Engineer: The target is a SAM-dependent methyltransferase from unclassified Flavobacteriaceae, possibly just one domain: MIIMNKSKIITNDGSPTIYLKDLNEHYHSKYGAISESKYVFIKNGLKFWKKNNPNFNSCNIFEMGFGTGLNTILTYEFSIKNKLKINYHTIDSSPLTKNEIKFLDYSKFFNNKNTQLIFEKLHHKSWEEIHSIEGKFYFLKINKKIQNFQFSSKYDIIYYDAFSSRVQPELWKETIFRPIIKSLNKSGIFVTYSSMGNLRRTLIKSGMKVEKIDGPIGKREMIRAIKI

The starting binder is a 79-residue miniprotein: DDDDDEDEFLEYLLTKLFNIVLELFFEEKKDVKENTGDEEKYNELIKEYNDFVDFFVDLDEPSEDEIEELLEFFRDVRR

This is the structural model for those sequences.
């Protein structure tokens, strides 16, 4: 059994994240955990999708890498603010422990005091079951390795937020990406912090329109792709 | 078309300006924390940083007024 040394750090925007000492890897950018998630997944993912799909009142999202749950709670806030129904499915094979979750206090960054309580509930909700969270947000956590997961739903947005290819190279292979891409609806988008060339080539080969856009602070580029 | 090319260039410029402003905030926050220890000033800078991020994230097709507001952020940070 491999035990990972984890520690709390405060990123540059004042938000907490978790650092994996043995891998020299963070769950989020040290330049700003909330800032990165808002830029990559909210602005360039969900908001972009909503702008291009204004007549849709629901959105199906698949997230690779639940991690700290930060993308999920920010997506929940967007759902409530914009009165958008969201079916949110996330997969992770290495859930945080109760002690590690206690490090993650984002209350200063939420528009609503209740949102931190909801964030904590997201971690405590049972895996493999759909939970209705405060109205139109439907949440499913899947405790599996992505290699062992069989897709049975279609999605409008993919959040790809796995650890880097330096740490988990097996998650950055065509065999991982192809079933995920296949699960996308027409006009659906794939968004990630990564600008990896292999990912870009796989997305193009799968018939997607691939965009290289400016990355969040600390990264030169990121990838967004649209299924046509 | 010419409109599409202008929009792409404008988005490029705004993103570059955004990143410059964030780097300047990062440097000032580090200096205040490490060299002064002024917790109130540090927290004020954190709030300004996050407000700027929210402004940029909410920015869609910027009007001339919104572009000028961004340029004023840049000028203020440089002072």
């Amino acid at each position: 059994m491999i035990i990972m040394n984890k520690s709390k750090i405060i990123t540059n925007d004042g938000s907490p994240t978790i650092y994996l000492k043995d891998l020299n890897e963070h769950y989020h950018s040290k330049y700003g955990a909330i800032s990165e998630s808002k830029y990559v997944f909210i602005k360039n993912g969900l908001k972009f999708w909503k702008k291009n799909n204004p007549n849709f009142n629901s959105c199906n999202i698949f997230e690779m890498g639940f991690g700290t749950g930060l993308n999920t709670i920010l997506t929940y806030e967007f759902s409530i603010k914009n009165k958008l129904k969201i079916n949110y499915h996330t997969i992770d094979s290495s859930p945080l422990t109760k002690n590690e979750i206690k490090f993650l206090d984002y209350s200063k960054f939420f528009n609503n005091k209740n949102t931190q309580l909801i964030f904590e509930k997201l971690h405590h909700k049972s895996w493999e079951e759909i939970h209705s969270i405060e109205g139109k947000f439907y949440f499913l956590k899947i405790n599996k390795k992505i290699q062992n997961f069989q897709f049975s739903s279609k999605y409008d947005i993919i959040y790809y937020d796995a650890f880097s290819s330096r740490v988990q190279p097996e998650l950055w292979k065509e065999t991982i990406f192809r079933p995920i891409i296949k699960s996308l609806n027409k006009s659906g988008i794939f968004v990630t912090y990564s600008s990896m060339g292999n990912l870009r080539r796989t997305l193009i080969k799968s018939g997607m329109k691939v965009e290289k856009i400016d990355g969040p602070i600390g990264k030169r580029e990121m990838i967004r792709a649209i299924k046509i | 078309d010419d409109d599409d090319d202008e929009d792409e260039f404008l988005e490029y410029l705004l993103t570059k300006l955004f990143n410059i402003v964030l780097e300047l905030f990062f440097e000032e926050k580090k200096d205040v924390k490490e060299n002064t220890g002024d917790e109130e000033k540090y927290n004020e800078l954190i709030k300004e940083y996050n407000d700027f991020v929210d402004f940029f994230v909410d920015l869609d097709e910027p009007s001339e007024d919104e572009i000028e507001e961004l340029l004023e952020f840049f000028r203020d940070v440089r002072r």

Where is the site?

Analyst: It spans target loop residues Asn12, Asp13 and Tyr31, a lysine-rich helical surface around Tyr39, and the stretch from Asp214 to Ile217. All structures and binding changes here are computed, not measured.

Engineer: The starting binder has no reliable pose, so no contacts to go on. Does F26Y/I46V/F56Y compromise recognition of the target?

Analyst: No, predicted recognition improves, and this mutant becomes the parent. Tyr26 rests against target Asn12, Tyr31 and Ile217, while Val46 only grazes the Asn12 loop. Tyr56 lies against target Tyr39 and Lys43, with a backbone hydrogen bond to the latter. Tyrosine may suit these partly polar surfaces, but no replacement is isolated.

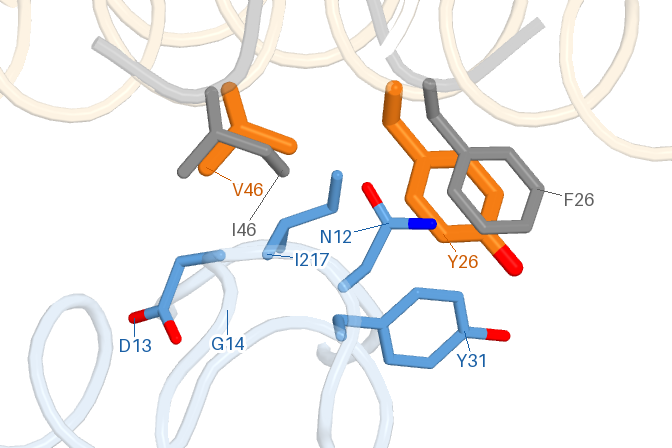
F26Y and I46V near target Asn12, Tyr31 and Ile217, with old side chains gray, new ones orange and target residues blue. The close-ups each come from a single predicted structure, whose polar contacts are dashed; the discussion ignores those that don't recur across predictions.

Engineer: Binder Leu22 touches target Ile217. With L22I, would the binder hold on more firmly?

Analyst: No, far less firmly in the prediction, with no reliable pose. Isoleucine branches closer to the backbone, which may spoil the fit or strain the helix.

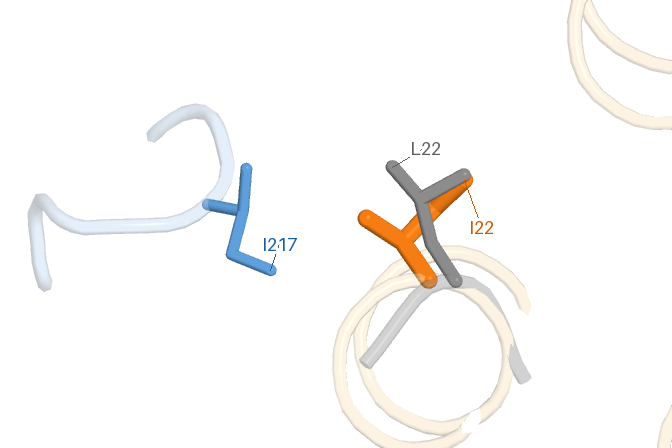
L22I beside target Ile217.

Engineer: Binder Asp58 forms a salt bridge with target Lys81 and a backbone hydrogen bond to Lys47. What would you expect D58E to do to binding?

Analyst: Probably weaken it greatly; the placement becomes uncertain. The charge is unchanged, so the extra length may be the problem.

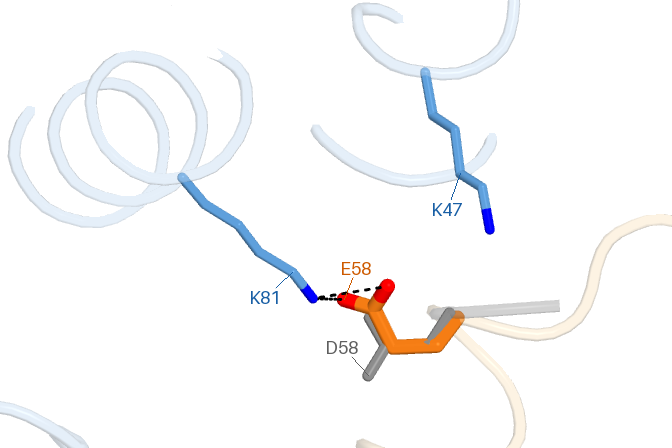
D58E with target Lys47 and Lys81.

Engineer: Binder Glu11 grazes target Lys43, Glu23 touches Ile217, and Asn50 meets Phe109 and hydrogen-bonds to Asp13's backbone. Does E11H/E23W/N50D weaken or strengthen binding?

Analyst: It weakens predicted binding sharply, leaving no dependable pose. Asp50 might be repelled by target Asp13, or Trp23 might be too bulky.

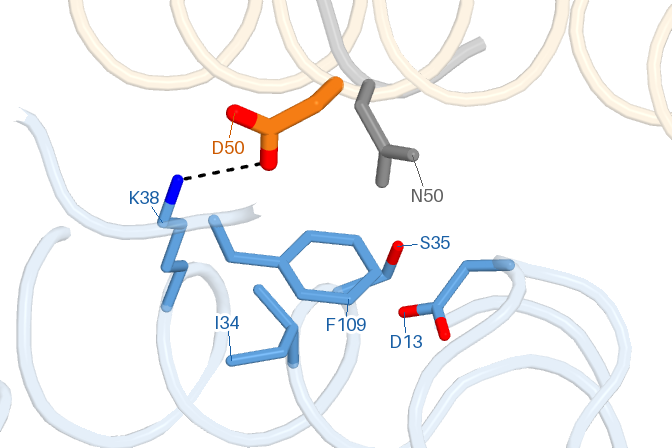
N50D near target Asp13 and Phe109.

Engineer: Binder Tyr49 lies against target Asp13 and hydrogen-bonds to Tyr31's backbone. Does Y49H compromise recognition?

Analyst: No, predicted recognition improves greatly, giving a new parent. His49 stays against Asp13 and hydrogen-bonds to target Ser35 instead, although binder Asn19 loses its hydrogen bond to target Asp214. The smaller polar ring probably fits this spot better.

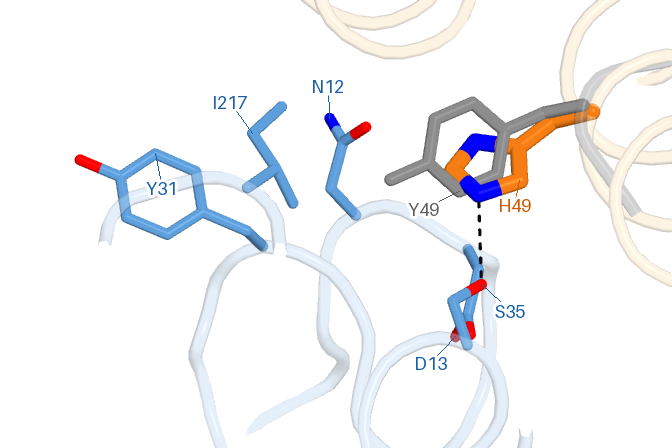
Y49H among target Asp13, Tyr31 and Ser35.

Engineer: Binder Asn19 now just brushes target Tyr39, Asp214 and Gly215, while Lys33 and Glu69 have no lasting contact. Would N19L/K33R/E69K hold on more firmly?

Analyst: Yes, more firmly by prediction, and all three carry forward. Leu19 settles against Tyr39 and Asp214, though binder Thr15 and Val57 lose packing on target Asp214 and Lys43, respectively. Arg33 and Lys69 stay off the interface, so leucine's nonpolar packing is a plausible, unproven cause.

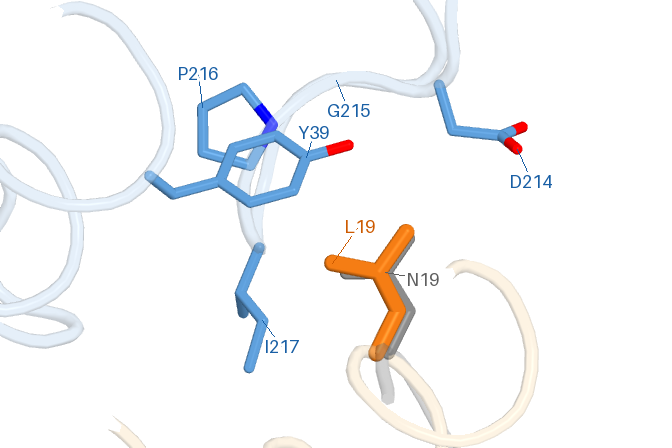
N19L near target Tyr39 and Asp214.

Engineer: Binder Lys16 forms a salt bridge with target Asp214, and Val57 touches Lys38. The backbones of Val57 and Leu59 hydrogen-bond to target Lys47, and Leu59's also to Lys43. What do you expect from K16N/V57N/L59D?

Analyst: Probably much weaker binding, with no settled pose. Losing a charge pair and two nonpolar side chains could each contribute.

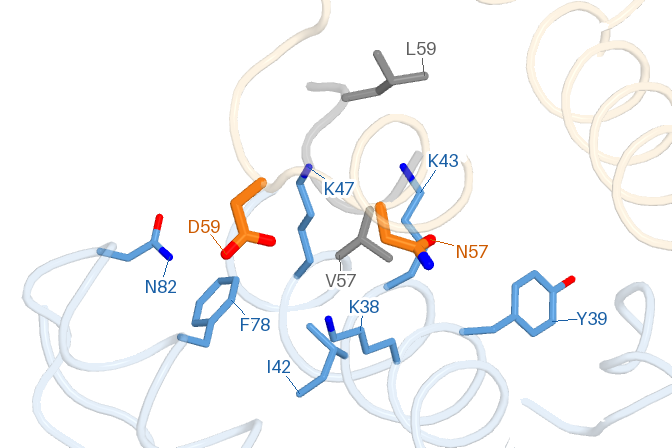
V57N and L59D, laid onto the parent's pose, near target Lys38, Lys43 and Lys47.

Engineer: Binder Phe18 and Tyr56 both touch target Tyr39, and Leu22 meets Ile217. Does F18I/L22D/Y56W weaken or strengthen binding?

Analyst: It weakens modelled binding severely, and the pose becomes unreliable. A charge against nonpolar Ile217 is likely costly, though both partners of Tyr39 change shape too.

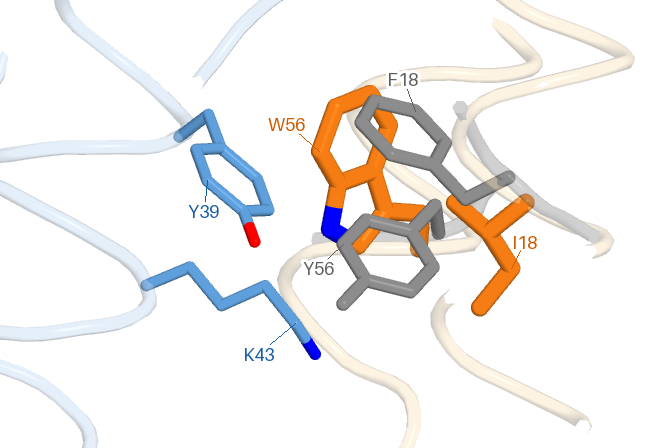
Y56W and F18I with target Tyr39 and Lys43.

Engineer: Binder Leu19 touches target Tyr39 and Asp214, Lys29 hydrogen-bonds to Asn12, and His49 contacts Asp13 and Ser35. Does L19F/K29I/H49Y compromise recognition?

Analyst: Yes, predicted recognition suffers. Phe19 keeps Tyr39 but trades Asp214 for Pro216 and Ile217. Ile29 touches Asp13, giving up the Asn12 bond. Tyr49 hydrogen-bonds to Asp13 and Ser35 and reaches target Phe109, yet it undoes an earlier gain, so more contacts need not mean a better fit.

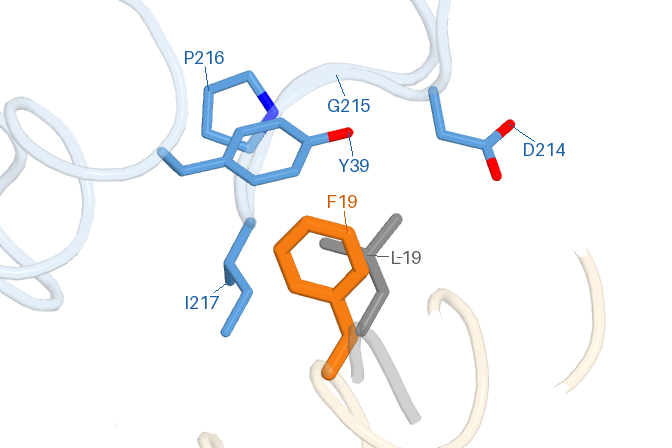
L19F near target Tyr39, Pro216 and Ile217.

Engineer: Binder Tyr26 rests on target Asn12 and Tyr31, His49 on Asp13, and Val57 on Lys38. Would Y26N/H49R/V57E hold on more firmly?

Analyst: No, far less firmly according to the prediction, which finds no convincing pose. The new charges look complementary to Asp13 and Lys38, but perhaps cannot make up for two lost rings and valine's compact shape.

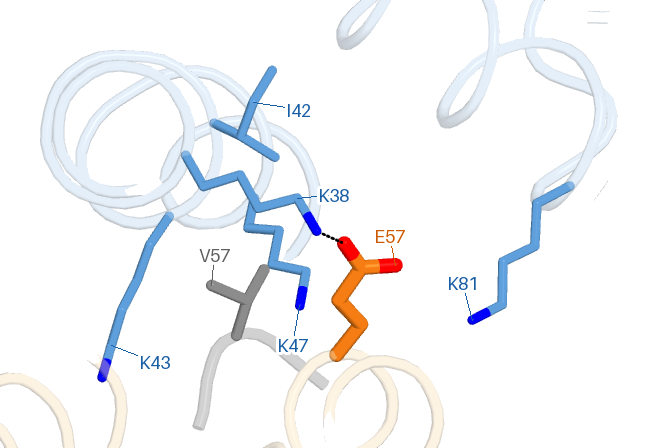
V57E near target Lys38, Lys43 and Lys47.

Engineer: Binder Leu19 touches target Tyr39 and Asp214, Asp58 pairs with Lys81, and Leu59's backbone bonds to Lys43 and Lys47. What should L19F/D58N/L59F do to binding?

Analyst: Probably weaken it greatly. Phe19 again shifts toward Pro216 and Ile217, Asn58 reduces the salt bridge to a hydrogen bond, and Phe59 loses the Lys43 bond. Together with D58E, this suggests that position 58 needs both charge and short reach, though the other replacements may share the blame.

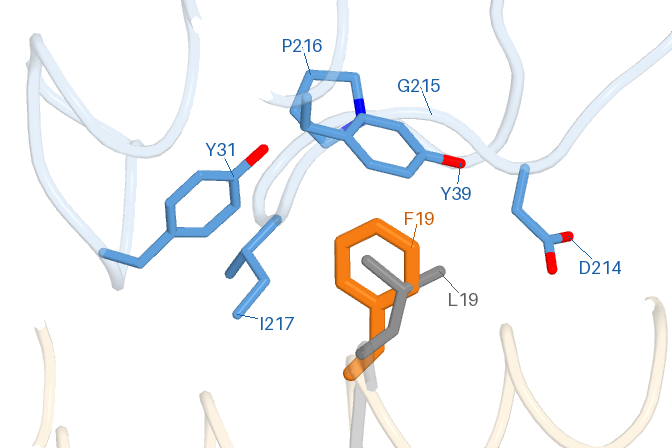
L19F with target Tyr39, Gly215, Pro216 and Ile217.

Engineer: Binder Leu14 and Val21 make no persistent target contact. Does L14A/V21T weaken or strengthen binding?

Analyst: It strengthens predicted binding and becomes the parent. Neither new residue engages the target. Elsewhere, binder Glu61 gains packing on target Lys51, while Lys16 loses packing on Asp214 but keeps its salt bridge. The contacts don't clearly explain the gain.

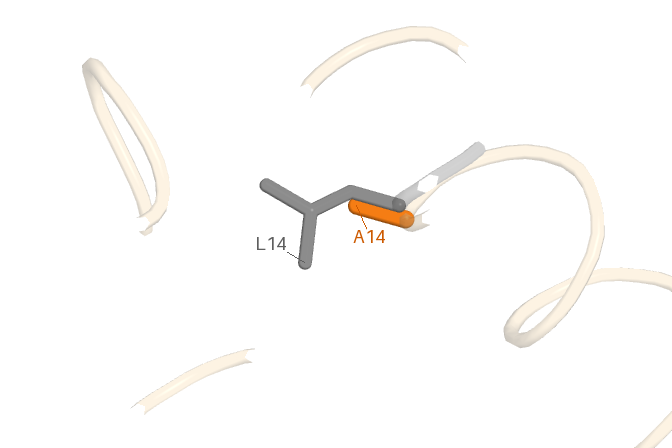
L14A, with no target residue near enough to draw.

Engineer: Binder Asp1, Glu28 and Thr36 also lack regular contacts. Does D1N/E28K/T36E compromise recognition?

Analyst: No, predicted recognition is essentially unaffected, and the parent stays. The new residues remain off the interface, presumably why their charges matter little.

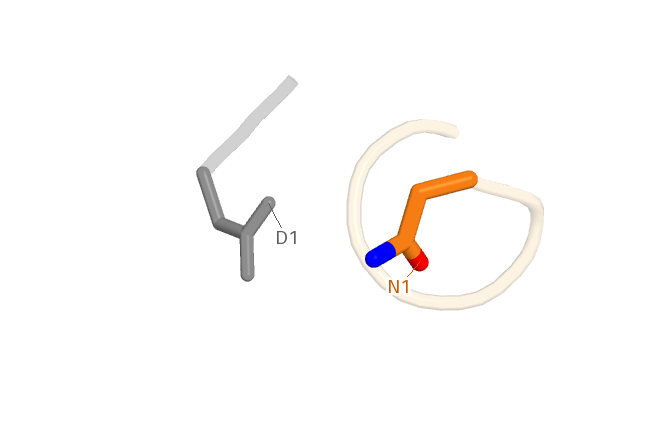
D1N, with the old binder laid onto the new pose and no target residue close enough to show.

Engineer: Binder Phe18 touches target Tyr39, Glu23 meets Ile217, and Asp60 forms a salt bridge with Lys47. Would F18L/E23P/D60T hold on more firmly?

Analyst: No, the modelled hold is much weaker, with no trustworthy pose. Proline may disrupt the first helix, and an aromatic contact and a charge pair are removed as well.

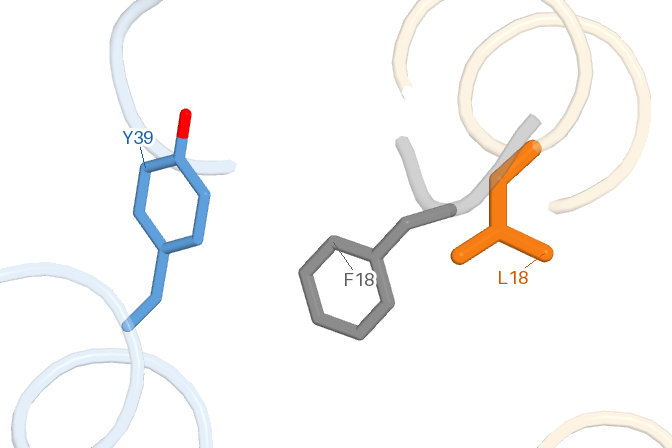
F18L, laid onto the parent's pose, beside target Tyr39.

Engineer: Neither Asp1 nor Asp51 of the binder stays in touch with the target. What would you expect D1N/D51E to do?

Analyst: Probably nothing, so the parent stands. Both new residues stay clear of the target, which may be why aspartate can be lengthened here but not at 58.

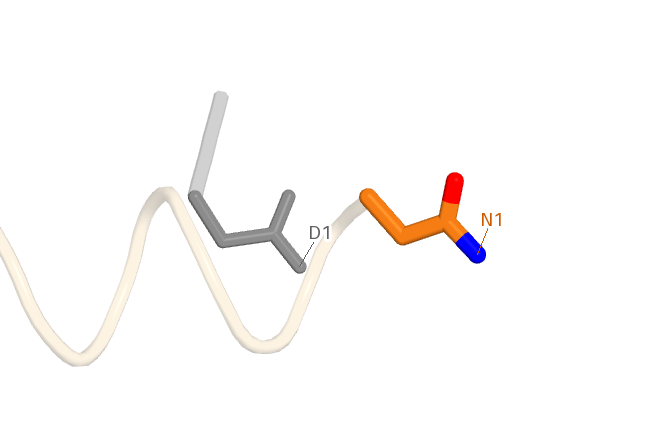
D1N, with the old binder overlaid on the new pose and no target residue within drawing range.

Engineer: Binder Phe25 skims target Asn12. Does F25Y weaken or strengthen binding?

Analyst: Neither; predicted binding is about steady, and the parent remains. Tyr25 makes no lasting contact, suggesting that the faint touch matters little.

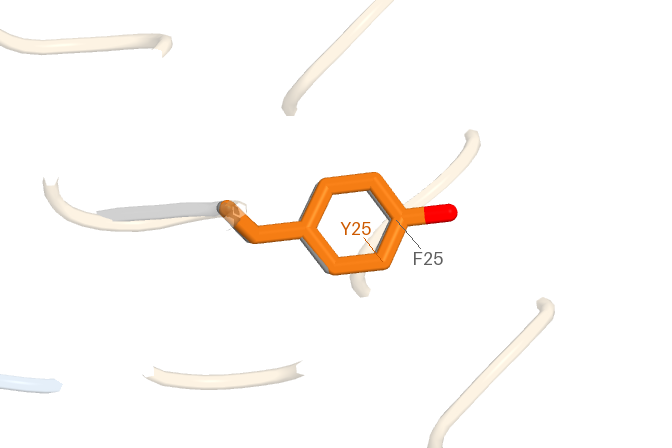
F25Y, with no target residue close enough to appear.

Engineer: Binder Tyr26 lies against target Asn12 and Tyr31, while His49 touches Asp13 and hydrogen-bonds to Ser35. Does Y26S/H49S compromise recognition?

Analyst: Yes, predicted recognition is compromised. Ser26 hydrogen-bonds to Asn12 but no longer covers Tyr31, and Ser49 loses steady contact. Binder Glu61 also loses its packing on target Lys51. Small hydroxyl groups apparently cannot replace the two rings together.

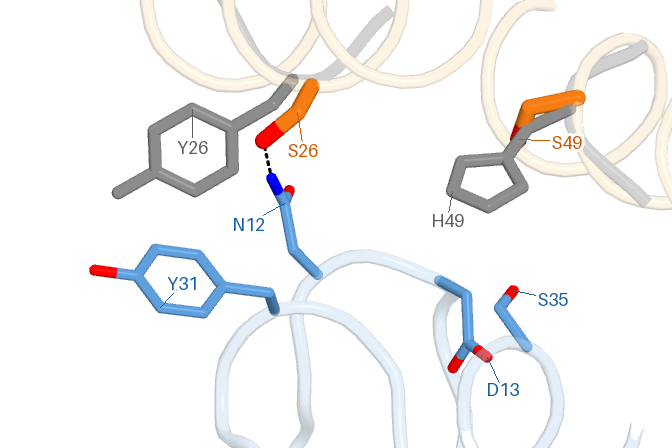
Y26S and H49S near target Asn12, Asp13, Tyr31 and Ser35.

Engineer: Which design comes out best overall?

Analyst: The one carrying L14A/N19L/V21T/F26Y/K33R/I46V/Y49H/F56Y/E69K, with a confidently modelled interface and far better predicted binding than the start: DDDDDEDEFLEYLATKLFLITLELFYEEKKDVRENTGDEEKYNELVKEHNDFVDFYVDLDEPSEDEIEKLLEFFRDVRR

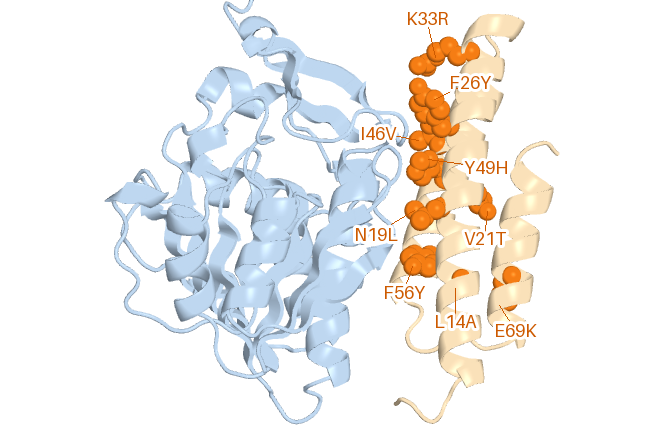
The whole final complex, with the target pale blue, the binder pale orange and side chains that differ from the start as orange spheres.

Engineer: What does this target want from a binder?

Analyst: The predictions favor aromatic Phe18 and Tyr56 plus nonpolar Leu19 around target Tyr39, with leucine at 22 against Ile217. At the Asn12 loop, they favor Tyr26's ring, hydrogen bonds from Lys29 and Asn50, and histidine at 49, the clearest single gain, reaching target Ser35.

Compact Val53 and Val57 rest on target Lys38. Binder acids meet target lysines: Asp54 with Lys38, Asp58 with Lys81, Asp60 with Lys47 and Glu61 with Lys51. Backbone groups from 56 to 59 engage target Lys43 and Lys47, while binder Lys16 pairs with Asp214.

The clearest things to avoid are isoleucine at 22, glutamate at 58 and tyrosine at 49, each compared alone. Phenylalanine at 19, proline at 23, small polar residues at 26 and polar ones at 57 also look unfavorable, but only on evidence from combined replacements.